Designing a minibinder against an actinomycete cupin

The target is a cupin from Actinomycetes, possibly one domain of a larger protein. Its binding site combines strands with loops rich in glycine and proline.

Target sequence: MPLIKSADAPTFEGPGMTATGLAAPSRGSGENSVWRFTLQAGSGGHAHAVSREEIFVALAGGARIEMDGAVADFRAGDALVIPADTVFRLSVPGDEPFEAVAVLPVGAYAQAPGGERVSPPWAQ

Starting binder, 92 residues: MSRYSGLSKEEIKELLERAIRAMRSGASLEEKRRVVEEVLRRIAADDLDRFIFLLQMLMIFILPGYPEVPKEEVREVFQSIYRRVEEEMRRR

Computed backbone of the complex, before any changes:
């Protein structure tokens, strides 16, 4: 039974963010990767895209989403769908951290505006 | 779609290697911060989104492959750089 206990899940620390790797190929999921992440309060985020459709579910706090020239609030309880190859920026203008779950198909990569690619280590 | 920064792929690789060598050196934390930030500003130019992407790539993906680099030093250097960039973004 591929139950991923949070106490056993790997954690990753980046500038202004942390991530907890939940479901992934190395942890028994063949089709979808799932992780939990926290963005620091006041984070400006950064514009990037992912190669496959990504879904966020907000768990705590609020964030600002910029995508396709539109801006919206993304708050705890909301779900957000980022289409493949679509540039977005997720920022935290408030004074509380933002927490969410992300779902991304296995094999996807993130891509920077300059074309740099990375496969998130928590989704491997 | 590639973005032109005026640097070749080889030049970018050399710059990233310079940042890695600084983090692996016996330099002070302030000297490490200065070199890493200088390298990333050279690669990213005025593109702060690319800067933060590269900062995350170095901290999460590349530097953990060098176990002689203390994790607490990486955290201190990279969070310091991140704070400076966030302040710059707020001023714009």
């Amino acid at each position: 039974m591929p139950l991923i206990k949070s106490a056993d899940a790997p954690t990753f620390e980046g500038p202004g963010m942390t991530a907890t790797g939940l479901a992934a190929p190395s942890r028994g999921s063949g089709e979808n990767s799932v992780w939990r992440f926290t963005l620091q309060a006041g984070s400006g985020g950064h514009a990037h895209a992912v190669s496959r459709e990504e879904i966020f579910v907000a768990l705590a706090g609020g964030a600002r989403i910029e995508m396709d020239g539109a801006v919206a609030d993304f708050r705890a309880g909301d779900a957000l769908v980022i289409p493949a190859d679509t540039v977005f920026r997720l920022s935290v203008p408030g004074d509380e951290p933002f927490e969410a779950v992300a779902v991304l198909p296995v094999g996807a990569y993130a891509q920077a505006p300059g074309g740099e690619r990375v496969s998130p280590p928590w989704a491997q | 779609m590639s973005r032109y920064s005026g640097l070749s792929k080889e030049e970018i690789k050399e710059l990233l290697e310079r940042a890695i060598r600084a983090m692996r050196s016996g330099a002070s934390l302030e000297e490490k911060r200065r070199v890493v930030e200088e390298v990333l500003r050279r690669i990213a130019a005025d593109d702060l989104d690319r800067f933060i992407f590269l900062l995350q790539m170095l901290m999460i993906f590349i530097l953990p492959g060098y176990p002689e680099v203390p994790k607490e030093e990486v955290r201190e250097v990279f969070q310091s750089i991140y704070r400076r960039v966030e302040e710059e973004m707020r001023r714009r």

The binder docks mainly through its third and fourth helices, meeting the target around Glu13 to Gly16, Ser43 to His48 and Ala110 to Trp122. All structures and binding effects here come from computer models, not measurements. Each variant is compared with the parent, the best design up to that point.

1. Is M57F predicted to strengthen or weaken binding? Result: Predicted to weaken it greatly. The binder's Met57, on helix 3, has no steady target contact, and the phenylalanine variant cannot be docked reliably. The contacts do not explain the loss.

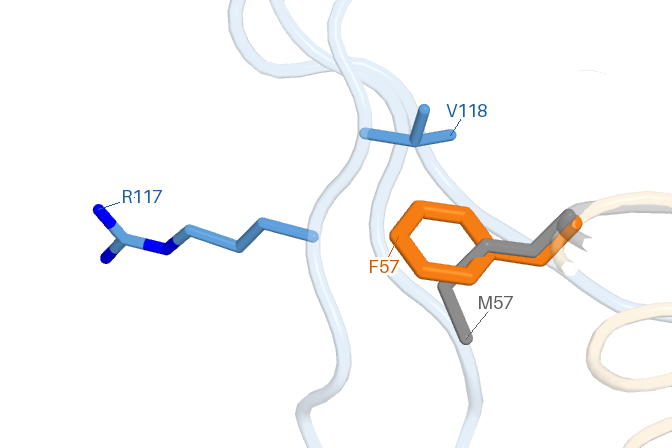
M57F laid onto the parent's pose, with the old side chain gray, the new one orange, and target residues Arg117 and Val118 blue. In every panel, a dashed line is a polar contact in that particular model; the text goes by what most predictions agree on, which may be fewer bonds.

2. What is the call on I60R: keep, cut or indifferent? Result: Cut; predicted binding is far worse. Ile60 on helix 3 rests against the target's Glu13, Gly14, Pro121 and Trp122. With arginine, no convincing complex emerges, perhaps because a long, charged side chain suits the proline and tryptophan rings poorly.

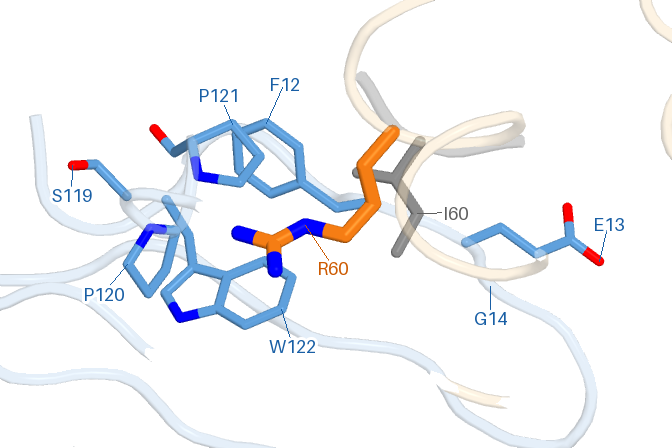
I60R laid onto the parent's pose, near target residues Glu13, Gly14, Pro121 and Trp122.

3. Does Y4E+Q79N+E86M make the design bind better? Result: Yes, predicted binding goes up, and this becomes the parent. Binder loop position 4 has no steady target contact either way. On helix 4, Asn79 keeps glutamine's hydrogen bond to the target's Gly16 backbone but loses the one to Gly14. Met86 still touches the target's Ser43 and trades a backbone hydrogen bond to Gly44 for packing. Methionine may lie well against this loop, but no single mutation can be credited.

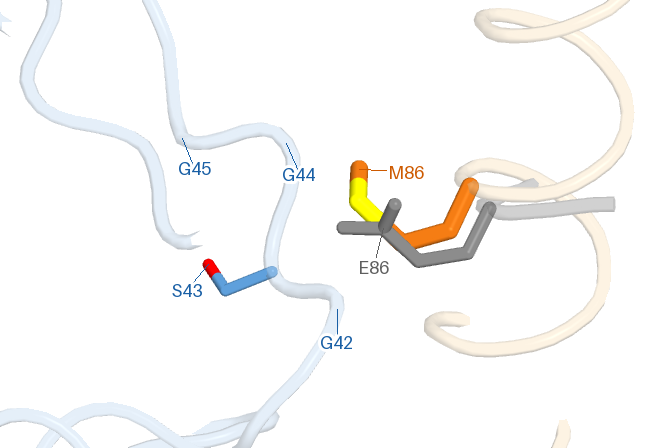
E86M beside target residues Gly42 to Gly45.

4. Is L55F+R75Y+M86S an improvement over the parent? Result: No, it is a large predicted step backward. In the parent, Leu55 touches the target's Pro15, Arg75 forms a salt bridge with its Glu13, and Met86 covers its Ser43 and Gly44. The variant has no dependable placement. Crowding, lost charge pairing or reduced packing could each contribute.

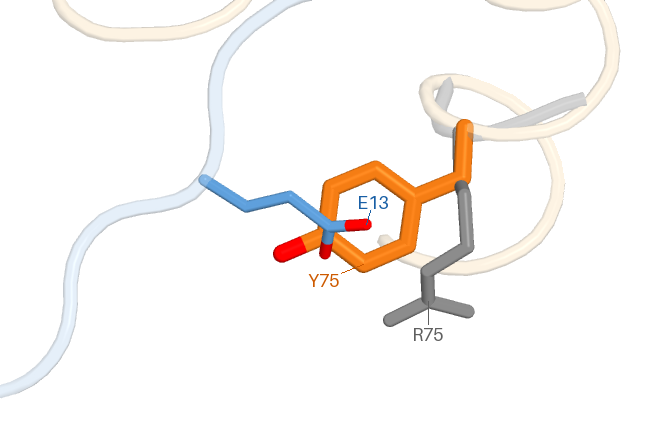
R75Y laid onto the parent's pose, near the target's Glu13.

5. After I43V+I52T+Q56A, how well does the design bind? Result: Much less well, by prediction. The binder's Ile43, on helix 2, has no steady target contact. Its Ile52 leans on the target's His46, while its Gln56 hydrogen-bonds to that histidine and touches the target's Pro15. Shrinking all three leaves the docking uncertain, possibly because too much contact surface disappears.

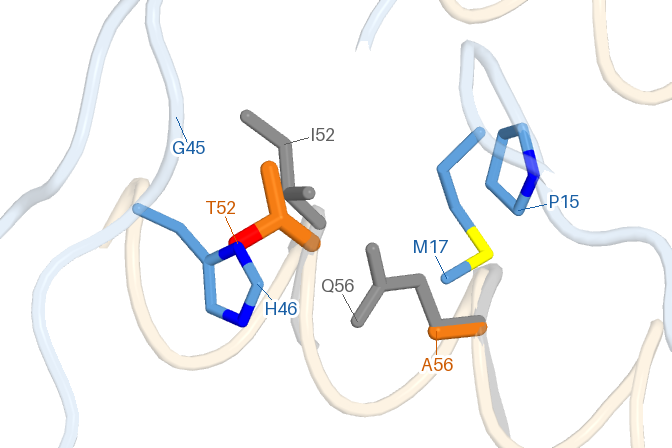
Q56A and I52T laid onto the parent's pose, near target residues Pro15 and His46.

6. Is M89E predicted to strengthen or weaken binding? Result: Predicted to weaken it sharply. Met89 on helix 4 only grazes the target's Gly45 and Arg89, and glutamate makes no lasting contact despite that nearby positive charge. The damage may be indirect: the binder's Met86 loses the target's Ser43, and the binder's Arg90 loses a hydrogen bond to the target's Gly42 backbone.

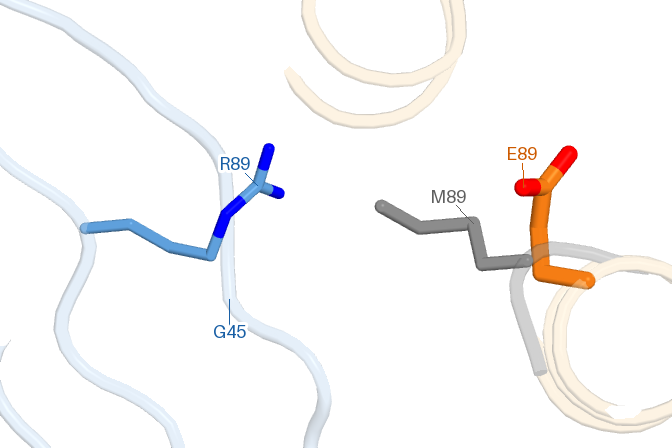
M89E with target residues Gly45 and Arg89.

7. Keep, cut or indifferent on R75L? Result: Cut; modelled binding falls steeply. Leucine still touches the target's Glu13 but cannot form arginine's salt bridge, which suggests that the charge matters. The binder's Phe53 and Leu54 also lose contact with the target's Glu116.

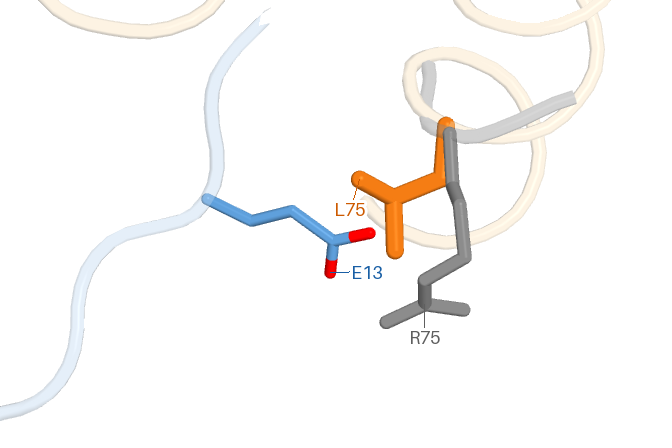
R75L beside the target's Glu13.

8. Does D49L make the design bind better? Result: No, it is predicted to bind far worse. Asp49 on helix 3 touches the target's His46, Ala47 and Pro113, hydrogen-bonds to the Ala47 backbone and forms a salt bridge with Arg89. Leucine's side chain can make neither polar interaction, which may be why no clear binding mode emerges.

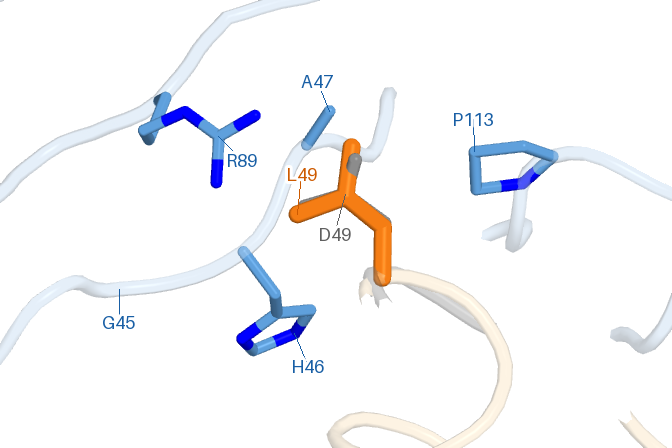
D49L laid onto the parent's pose, near target residues His46, Ala47 and Arg89.

9. Is F53L an improvement over the parent? Result: No, it is a major predicted setback. Phe53 on helix 3 nestles among the target's His46, His48, Ala110, Gln111, Ala112, Glu116 and Val118. The leucine variant cannot be placed with confidence. Although also hydrophobic, leucine probably fills this space less well than a broad, flat ring.

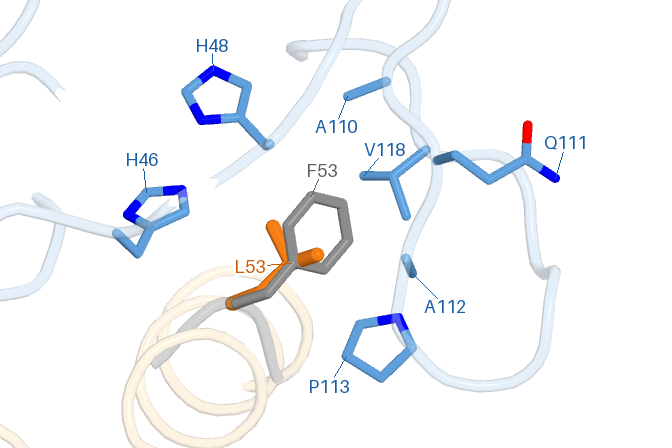
F53L among target residues His46, His48, Ala112 and Val118.

10. After Q56E+I60M+M86E, how well does the design bind? Result: Far less well, the prediction says. The mutations alter the binder's contacts with three target patches: Gln56 with Pro15 and His46, Ile60 with Gly14, Pro121 and Trp122, and Met86 with Ser43 and Gly44. No trustworthy complex results, and this variant alone cannot apportion the blame.

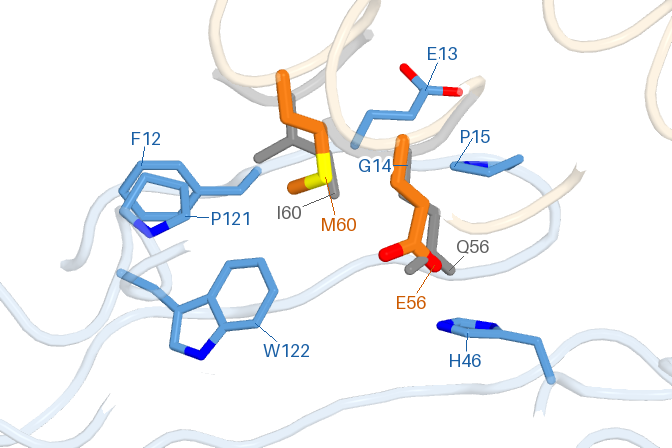
I60M and Q56E with target residues Pro15, His46, Pro121 and Trp122.

11. Is Q56E alone predicted to strengthen or weaken binding? Result: Predicted to weaken it. Glutamate lies against the target's Pro15 and His46 but loses glutamine's hydrogen bond to the histidine, so the neutral amide seems the better partner. The drop is milder than in variant 10, suggesting that I60M, M86E or both add harm there.

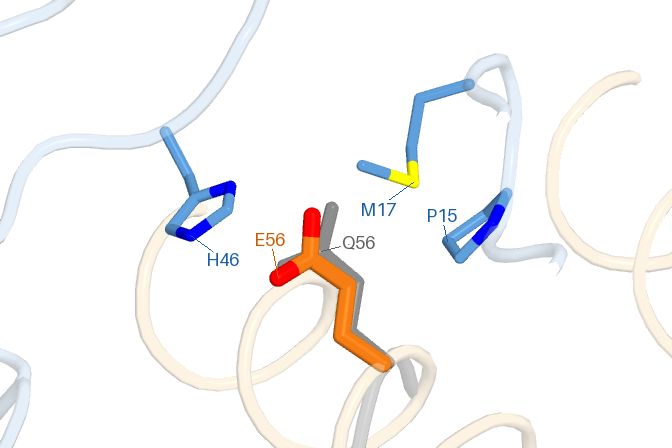
Q56E with target residues Pro15, Met17 and His46.

12. Keep, cut or indifferent on P64Q? Result: Keep; predicted binding improves greatly, making this the parent. Pro64 on helix 3 has no steady target contact, whereas glutamine hydrogen-bonds to the target's Thr11 backbone and rests against Phe12. The wider interface may explain the gain, and removing a proline may also relax the helix. Contacts shift elsewhere too, with the binder's Arg50 reaching the target's Ala112 and Gly115.

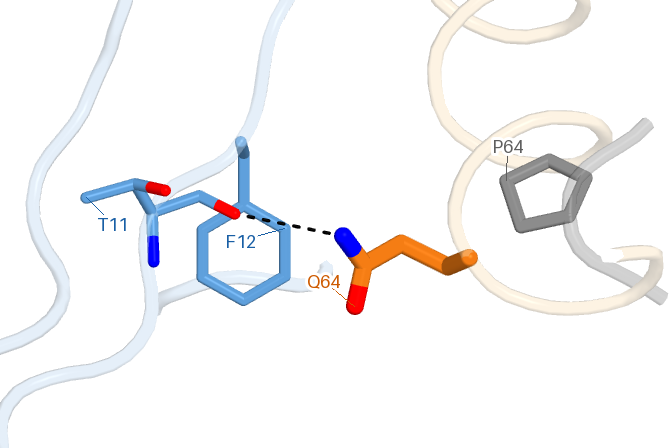
P64Q beside target residues Thr11 and Phe12.

13. Does R50Y+I52E+F78M make the design bind better? Result: No, predicted binding is worse. In the binder, Tyr50 keeps arginine's contacts with the target's Ala112 and Gly115, Glu52 touches the target's Gly45 as well as His46, and position 78 still only brushes the target's Pro15. The binder's Phe53 loses the target's Gln111. These small shifts offer no clear explanation.

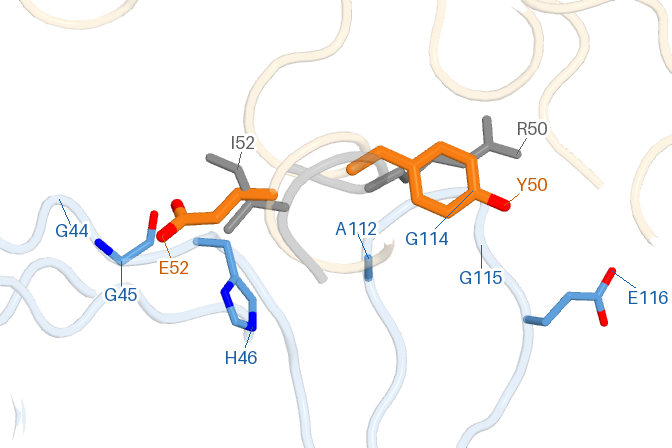
R50Y and I52E with target residues Gly45, His46, Ala112 and Gly115.

14. Is D49E an improvement over the parent? Result: No, it is a predicted step backward. Glutamate preserves the hydrogen bond to the target's Ala47 and the salt bridge with Arg89, but loses the packing against His46. With charge unchanged, aspartate's shorter reach appears to fit better.

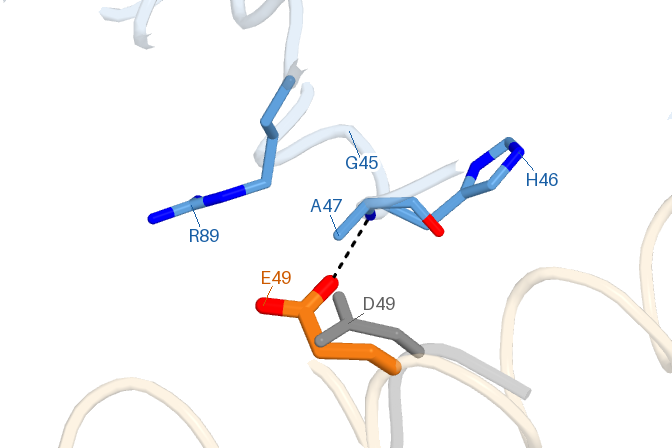
D49E with target residues His46, Ala47 and Arg89.

15. After M57F on the current parent, how well does the design bind? Result: Better than before, by prediction, so this becomes the parent. The binder's Met57 now touches the target's Val118, and phenylalanine extends that contact to Pro121 and Trp122, good partners for an aromatic ring. The same mutation fares badly in variant 1. The mutations kept since then, perhaps P64Q on the same helix, may position the ring to use this patch.

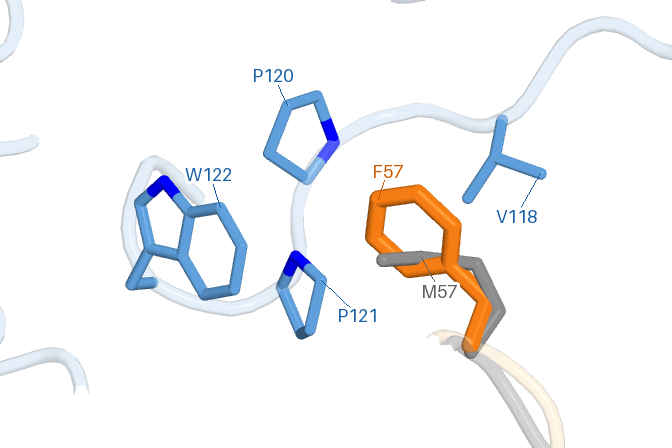
M57F with target residues Val118, Pro120, Pro121 and Trp122.

16. Is L63H predicted to strengthen or weaken binding? Result: Neither; predicted binding stays about the same, and the parent stands. Leu63 on helix 3 lies against the target's Glu13, which histidine only skims. The binder's Ile60 picks up contact with that glutamate, possibly compensating.

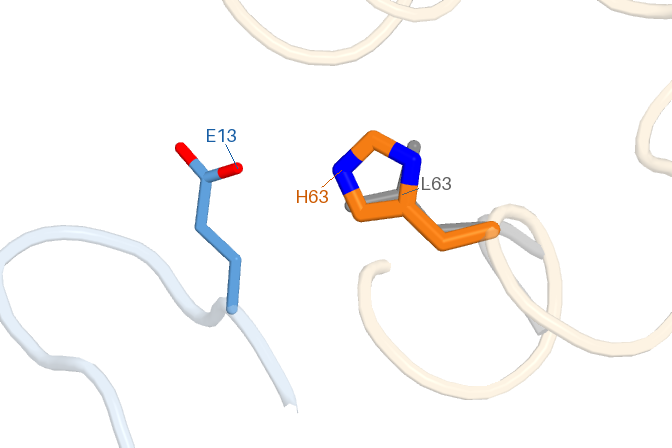
L63H beside the target's Glu13.

The best design carries Y4E+M57F+P64Q+Q79N+E86M. It has a confidently modelled interface and is predicted to bind far better than the starting design.

Final sequence: MSRESGLSKEEIKELLERAIRAMRSGASLEEKRRVVEEVLRRIAADDLDRFIFLLQFLMIFILQGYPEVPKEEVREVFNSIYRRVMEEMRRR

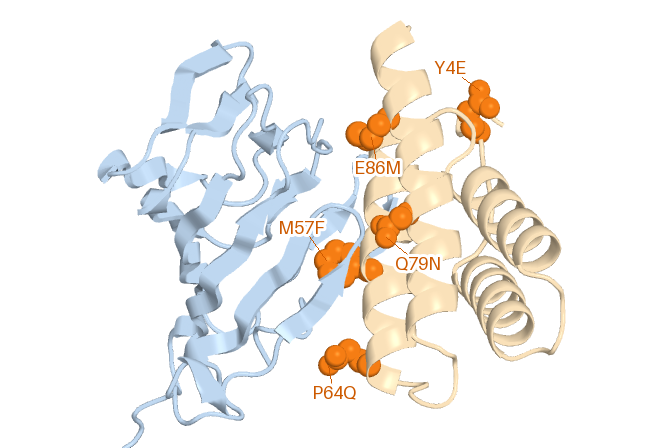
The final complex, with the target pale blue, the binder pale orange and side chains that differ from the start as orange spheres.

What does this target want from a binder? The predictions favor a hydrophobic face on helix 3: aromatic Phe53 between the target's His46 and Val118, Ile60 against its Trp122, and Phe57 over its Pro121 and Trp122. That last ring helps only in the background carrying the other kept mutations.

Around this face, they favor well-matched polar groups: short, acidic Asp49 for the target's Ala47 backbone and Arg89, positive Arg75 for its Glu13, neutral Gln56 by its Pro15, and Gln64 in place of proline by its Phe12. Glu4, Asn79 and Met86 are supported only as a group. The predictions argue against replacing the salt bridges at binder positions 49 and 75 with leucine, shrinking Phe53, putting arginine at 60, or placing glutamate at 56 or 89.